# Mutating a minibinder against a BppU N-terminal domain-containing protein

The starting design is a 94-residue minibinder that lays its first helix and fourth strand against a BppU N-terminal domain-containing protein from a marine sediment metagenome.

Target: MANSMQMTVNDTAPSAQATLKAGKPKAAVDIQSATIKFHMTDAAEKLKVNAVANNDQVGDGSDGTKGDVSYDWDPADTDTEGKYKAHWEVTYSDGTIQTFPTPGNNTIIFHGELA

Starting design: DANDPRIEVVQEPRITNPRVARLARRLVRRAVRRMRRQFRGSSGVRIRILLVEAELDPDLGTVNVTIDWYRIDAGGRPRFLARETQEFDIDDAD

Folding the sequences together gives this model.
């Protein structure tokens, strides 16, 4: 199952974060030197975010960081309440591209101002 | 560091399964690290991280860990920042 997150609209903290896993059995993916992108679509499947994200893996990830990624919100990313679907895209050093989660999606909700 | 946020961690559930507890602790430590990074240099920021739930589904072999983040204002009132649930395989605890 994928991750889910709820935030107040217009907030930019906390960042989105995941540990990317694949295979059978599932294990953290070695993303050393890979480029990470974050994709987020609104309920109409319109692209809201298509941005470079952080590769948080240190070296080969033996310190426990293997597969770790994060995305720091731009204020424009979080400015509209609603439900969003999100994915991470990894481009490995050999040019291979892989999307996470697969199957499914992460879910992100921006709630409007509370009463 | 004097310029780092003050971060308080509160655990609401009692967790008796040690593998579940390890996964919950892992997520909380990552959350603390995320807040320190995002608020580095922001003096006066107070953050409360609540471990709300860590739930094992024994049929799926998965653990869903839920945390809440709050920013604490000068008067001590919490302002909700986020709720996040991350899924782990139970074997990730090893």
């Amino acid at each position: 199952m994928a991750n889910s997150m709820q935030m107040t609209v217009n907030d930019t903290a906390p960042s989105a974060q995941a540990t990317l896993k694949a295979g059978k059995p599932k294990a953290a993916v070695d993303i050393q030197s890979a480029t990470i992108k974050f994709h987020m679509t609104d309920a109409a499947e319109k692209l809201k975010v298509n941005a470079v994200a952080n590769n948080d893996q240190v070296g080969d990830g033996s310190d426990g960081t293997k597969g770790d990624v994060s995305y720091d919100w731009d204020p424009a990313d979080t400015d509209t309440e609603g439900k969003y679907k999100a994915h991470w895209e990894v481009t490995y050093s050999d040019g291979t591209i892989q999307t996470f989660p697969t199957p499914g999606n992460n879910t992100i909700i921006f709630h409007g101002e509370l009463a | 560091d004097a310029n780092d946020p003050r971060i308080e961690v509160v655990q609401e559930p009692r967790i008796t399964n040690p593998r579940v507890a390890r996964l919950a602790r892992r997520l909380v430590r990552r959350a603390v690290r995320r807040m320190r990074r995002q608020f580095r240099g922001s003096s006066g920021v107070r953050i409360r991280i609540l471990l709300v739930e860590a739930e094992l589904d024994p049929d799926l072999g998965t653990v869903n860990v839920t945390i809440d983040w709050y920013r604490i204002d000068a008067g001590g009132r919490p302002r909700f920042l986020a709720r996040e649930t991350q899924e782990f395989d139970i074997d990730d605890a090893d």

The binder's strand pairs with the backbone of target S4 and Q6. Its helix runs along target residues 12 to 19, and binder M35, Q38, W69 and A82 surround target P14. All structures and binding outcomes here are computed, not measured.

## Step 1: R to L at position 34, E to N at 84, D to N at 94

Is this variant a poorer binder than the starting design?

Prediction: No, a better one, and all three mutations stay. L34 gives up a hydrogen bond to target S15 but still rests against Q17. N84 trades packing on target M5 for a hydrogen bond to the S4 backbone, perhaps securing the paired strands. Position 94 makes no lasting contact.

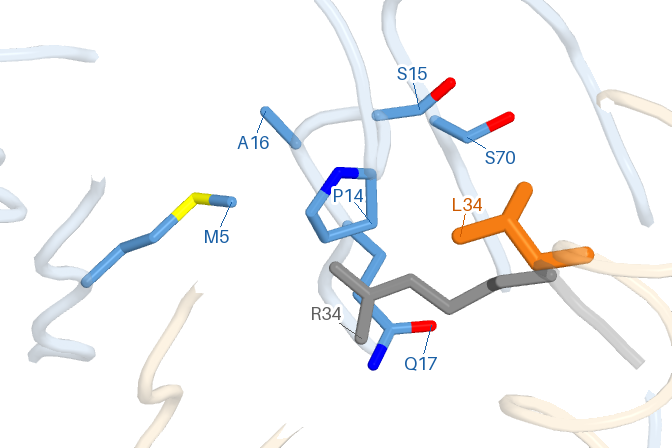
R to L at position 34 near target S15 and Q17, with the old side chain gray, the new one orange and target residues blue. The close-ups each come from a single predicted structure, whose polar contacts are dashed; a bond that most other predictions lack is treated as absent in the text.

## Step 2: L to I at position 34, D to A at 59

Can I make these mutations without losing binding?

Prediction: Yes, binding should improve, so both carry forward. I34 reaches target S70 as well as Q17, suggesting that branching nearer the backbone fits here. Position 59 stays off the interface, though its contribution is not isolated.

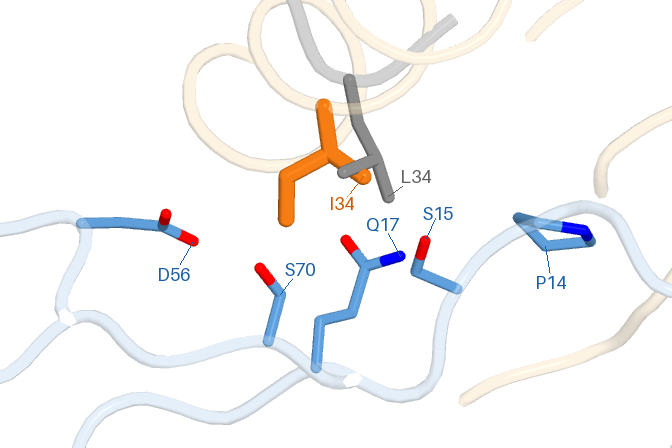
L to I at position 34, with target Q17 and S70.

## Step 3: L to M at position 81, A to V at 82

Does binding get worse or better?

Prediction: Much worse, most likely. M81 settles against target A13 and P14, and V82 adds target M5 and M7, but binder R26 loses its hold on target T19 and G64. Extra bulk on the strand may shift the helix.

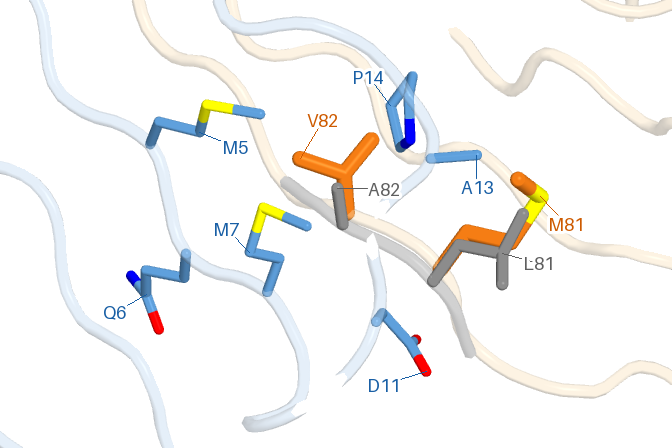
L to M at position 81 and A to V at 82, with target M7 and P14.

## Step 4: A to T at position 31, E to Q at 87

What happens to binding?

Prediction: Decline, and a large one. T31 gains a hydrogen bond to target Q17, while Q87 loses one to target M1 and gains one to N3. Binder R26 again leaves target T19 and G64, which may outweigh the gains.

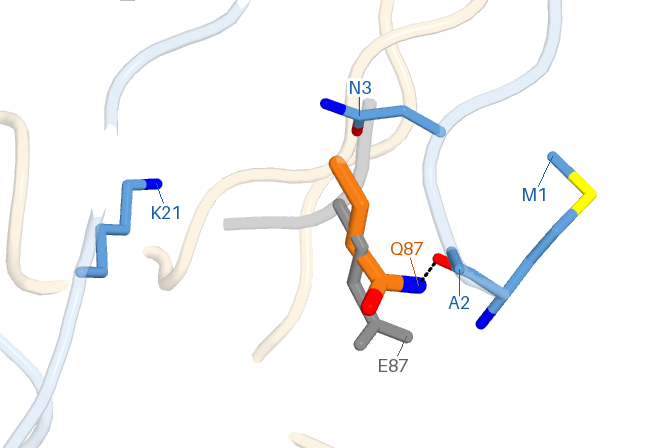
E to Q at position 87, with target M1 and N3.

## Step 5: R to K at position 29, Q to R at 38

Does the association become less stable?

Prediction: No, stability is about the same, and neither mutation is kept. Position 29 loses only a glancing contact with target D63. R38 hydrogen-bonds to target T12 and touches A13, but lets go of P14 and S15.

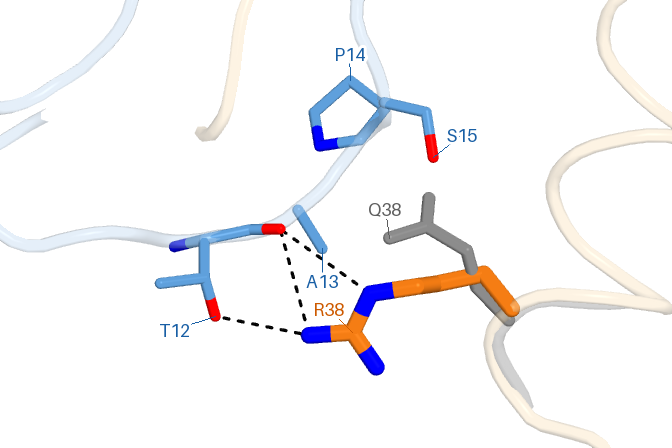
Q to R at position 38, with target T12 and S15.

## Step 6: I to H at position 34, Q to V at 86

Is this a poorer binder than the best design so far?

Prediction: Yes, a poorer one. H34 exchanges packing against target S70 for a hydrogen bond to D56. V86 still touches target N3, but its nonpolar side chain cannot keep glutamine's bond to the target T19 backbone.

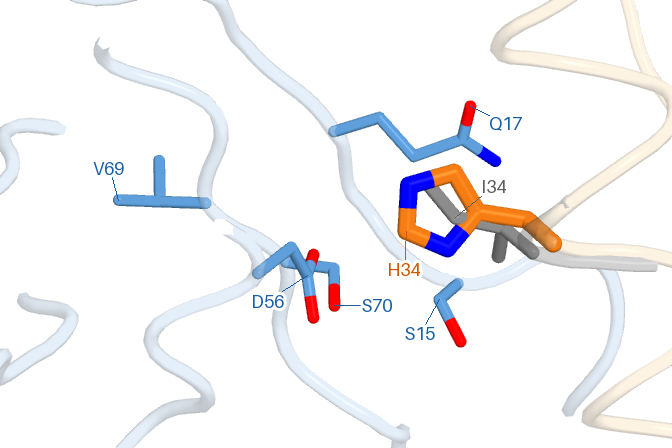
I to H at position 34, with target D56 and S70.

## Step 7: R to Q at position 26, A to T at 82, E to K at 87

Can I order this variant without worrying about binding?

Prediction: No, binding likely drops sharply. The shorter, neutral Q26 loses a salt bridge to target D68 and hydrogen bonds to T19, G64 and K66. K87 loses bonds to target M1 and K21. T82 adds one to target Q6, apparently too little to compensate.

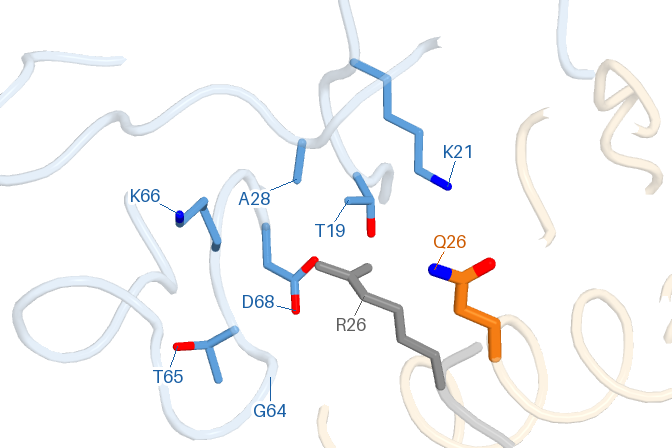
R to Q at position 26, with target T19 and D68.

## Step 8: R to H at position 33, F to M at 80, E to Q at 87

Can you tell me whether binding gets worse or better?

Prediction: Worse, most likely. H33 forfeits a salt bridge to target D68, Q87 leaves target M1, and M80 only grazes target T8. Binder R26 also sits near target K21, where the positive charges may repel.

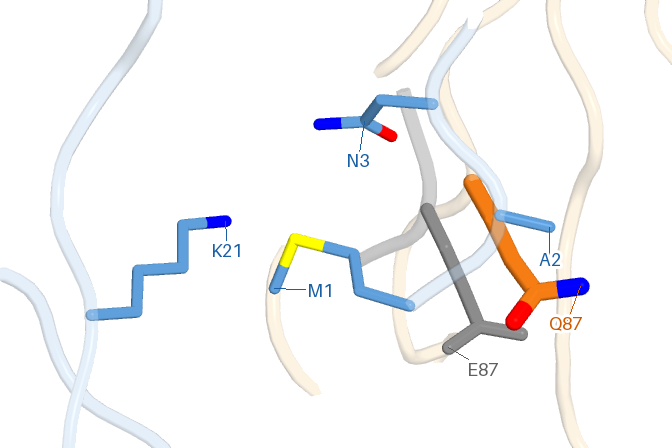
E to Q at position 87, with target M1 and K21.

## Step 9: I to L at position 34, W to T at 69

Which word describes the effect on binding?

Prediction: Decline, a steep one. L34 loses target S70, and the small T69 cannot reach target P14 and Q17 as tryptophan's broad ring does. Both mutations plausibly loosen the central packing.

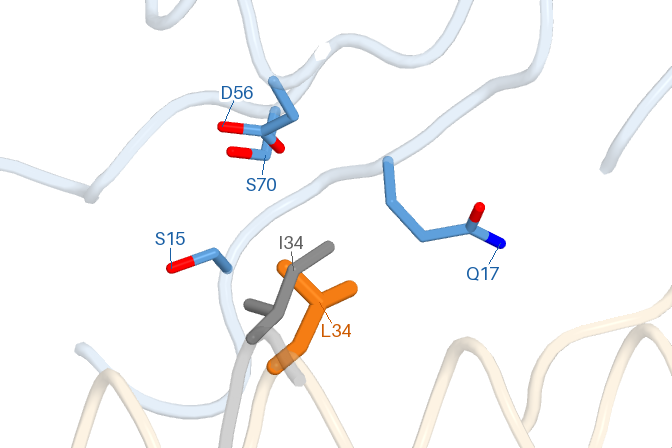
I to L at position 34, with target Q17 and S70.

## Step 10: R to Y at position 30, R to F at 37, L to W at 81

Do these mutations destabilize the association?

Prediction: Yes, greatly. Y30 adds hydrogen bonds to target D56, V69 and S70, and W81 lies against target A13 and P14. However, uncharged F37 loses all steady contact, including salt bridges to target D56 and D72, which may matter more.

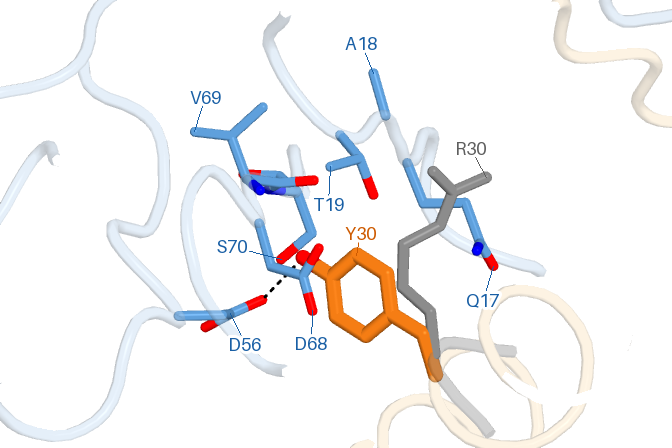
R to Y at position 30, with target D56, V69 and S70.

## Step 11: Q to N at position 38, L to M at 81

Does this variant bind more poorly than the best design so far?

Prediction: No, it binds better, and both mutations stay. The shorter N38 retains target A13 and S15. M81 packs against target A13 and P14 and pairs its backbone with T8, extending the strand pairing. Because step 3 also includes M81, valine at 82 is the likelier problem there.

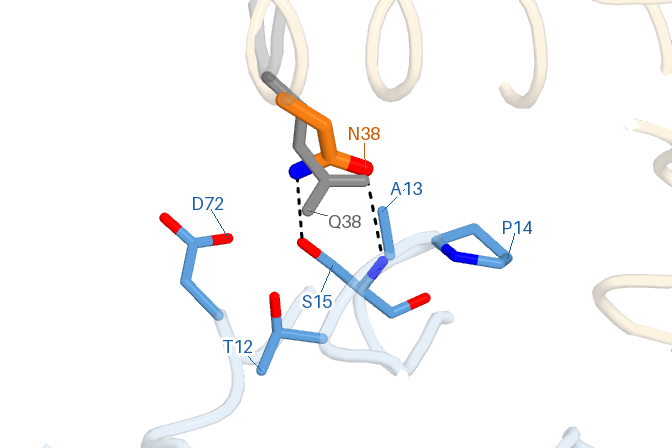
Q to N at position 38, with target A13 and S15.

## Step 12: R to F at position 29, Q to Y at 86

Can I introduce these mutations without losing binding?

Prediction: No, binding likely drops. F29 loses a hydrogen bond to the target D63 backbone, and Y86 bonds to target Q17 instead of the T19 backbone. Flexible polar side chains may reach these backbone groups more easily than rings do.

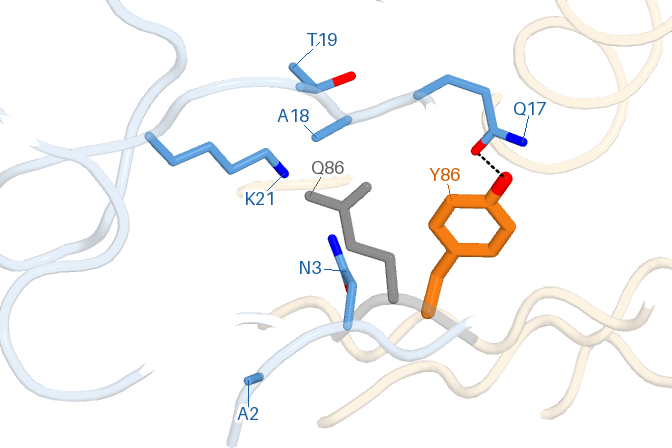
Q to Y at position 86, with target Q17 and T19.

## Step 13: R to Y at position 37, R to Q at 79

Is binding worse or better with this pair?

Prediction: Worse, most likely. Y37 hydrogen-bonds to target D72 but cannot replace arginine's salt bridges to D56 and D72. Q79 loses those to target D11 and E113. Two acidic patches thus lose a positive partner.

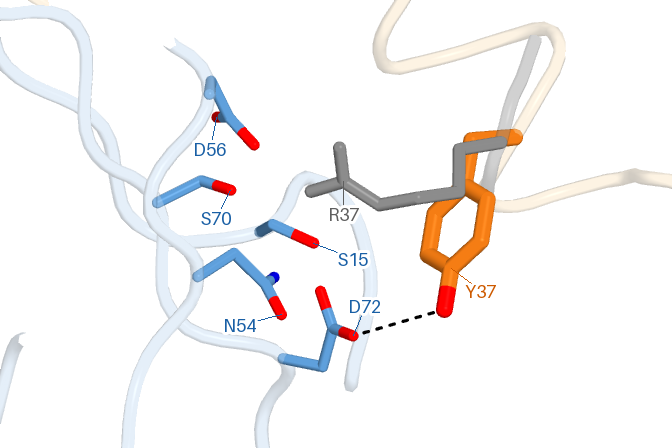
R to Y at position 37, with target D56 and D72.

## Step 14: A to S at position 31, R to L at 79, D to N at 91

What is the binding consequence?

Prediction: Decline. S31 gains a hydrogen bond to target Q17, but L79 drops the salt bridges to target D11 and E113, and N91 leaves target P25. As in step 13, the missing charge is a plausible cause.

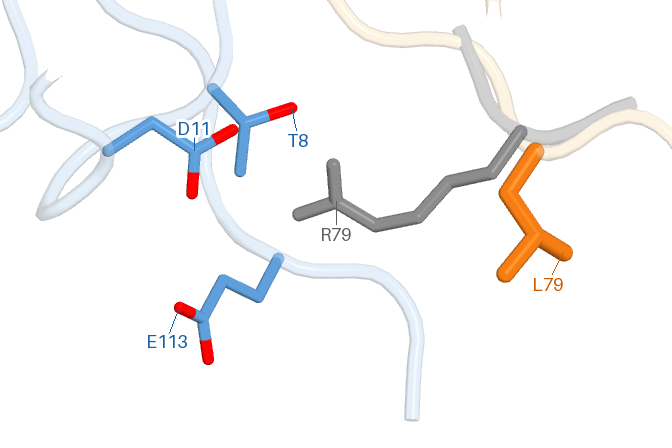
R to L at position 79, with target D11 and E113.

## Step 15: R to Q at position 26, R to Y at 33, F to Y at 88

Is the complex less stable with these mutations?

Prediction: No, it is about as stable, and none is kept. Q26 trades arginine's network for a hydrogen bond to target K21, which Y88 only brushes. Y33 moves from target D63 to D56. Binder R30 gains salt bridges to target D56 and D68, possibly covering for R26.

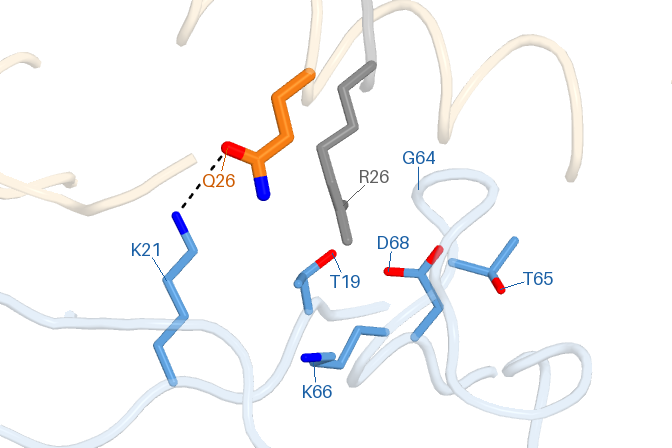
R to Q at position 26, with target K21 and D68.

## Step 16: I to R at position 34, F to R at 80, Q to M at 86

Is this variant a poorer binder than the best design so far?

Prediction: Yes, far poorer. Beforehand, I34 touches target Q17 and S70, F80 touches target L114, and Q86 bonds to target T19. The variant cannot be placed reliably on the target, so there are no new contacts to explain the result.

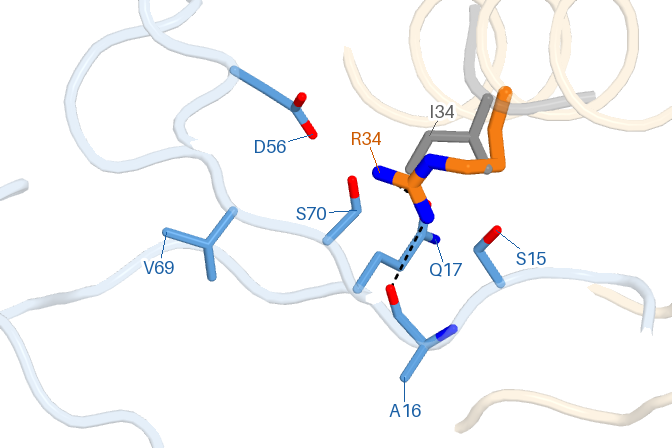
I to R at position 34, with target Q17 and S70.

## Step 17: N to D at position 38, N to R at 84

Can I order this pair and expect binding to hold?

Prediction: No, binding likely drops. D38 keeps asparagine's contacts but brings a negative charge near target D72, probably causing repulsion. R84 gains packing against target Q17 but loses the hydrogen bond to the target S4 backbone.

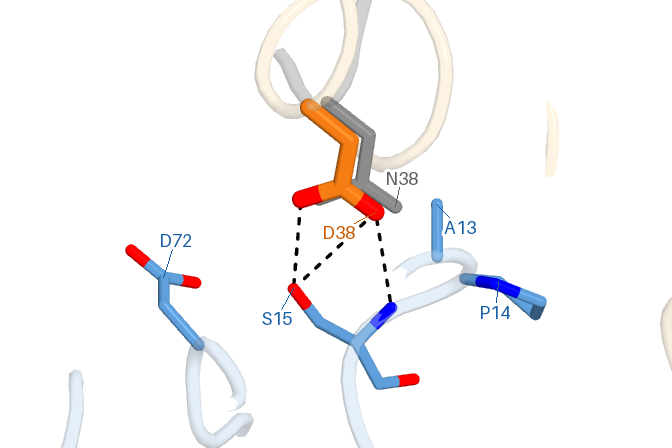
N to D at position 38, with target S15 and D72.

## What this target wants from a binder

The best design comes from step 11 and is predicted to bind far better than the start. Its new residues are I34, N38, A59, M81, N84 and N94.

Final design: DANDPRIEVVQEPRITNPRVARLARRLVRRAVRIMRRNFRGSSGVRIRILLVEAELDPALGTVNVTIDWYRIDAGGRPRFMARNTQEFDIDDAN

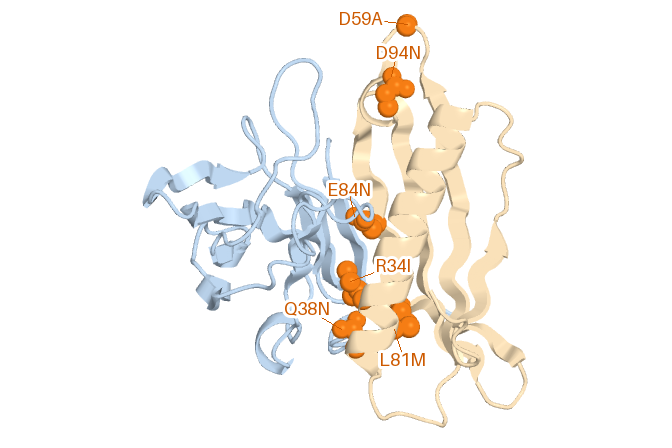
The final complex, with the target pale blue, the binder pale orange and side chains that differ from the start as orange spheres.

Because the mutations come in groups, preferences at single positions are inferences. The predictions favor a binder strand paired with the target backbone from A2 to T8, supported by polar N84, Q86 and E87. Around target P14 they favor hydrophobic packing from binder M35, W69 and M81, with a small alanine at 82. On the helix, they favor isoleucine at 34 against target Q17 and S70, and a neutral amide at 38 beside target S15.

They also favor arginines facing acidic patches, especially binder R37 at target D56 and D72, and binder R79 at target D11 and E113. Binder R26 makes many contacts but appears replaceable when other residues compensate.

The predictions disfavor removing the charge at binder position 37 or 79, placing an acid at 38, shrinking W69, or enlarging A31 or A82. A new local contact often comes with losses elsewhere, so judge each mutation across the whole interface.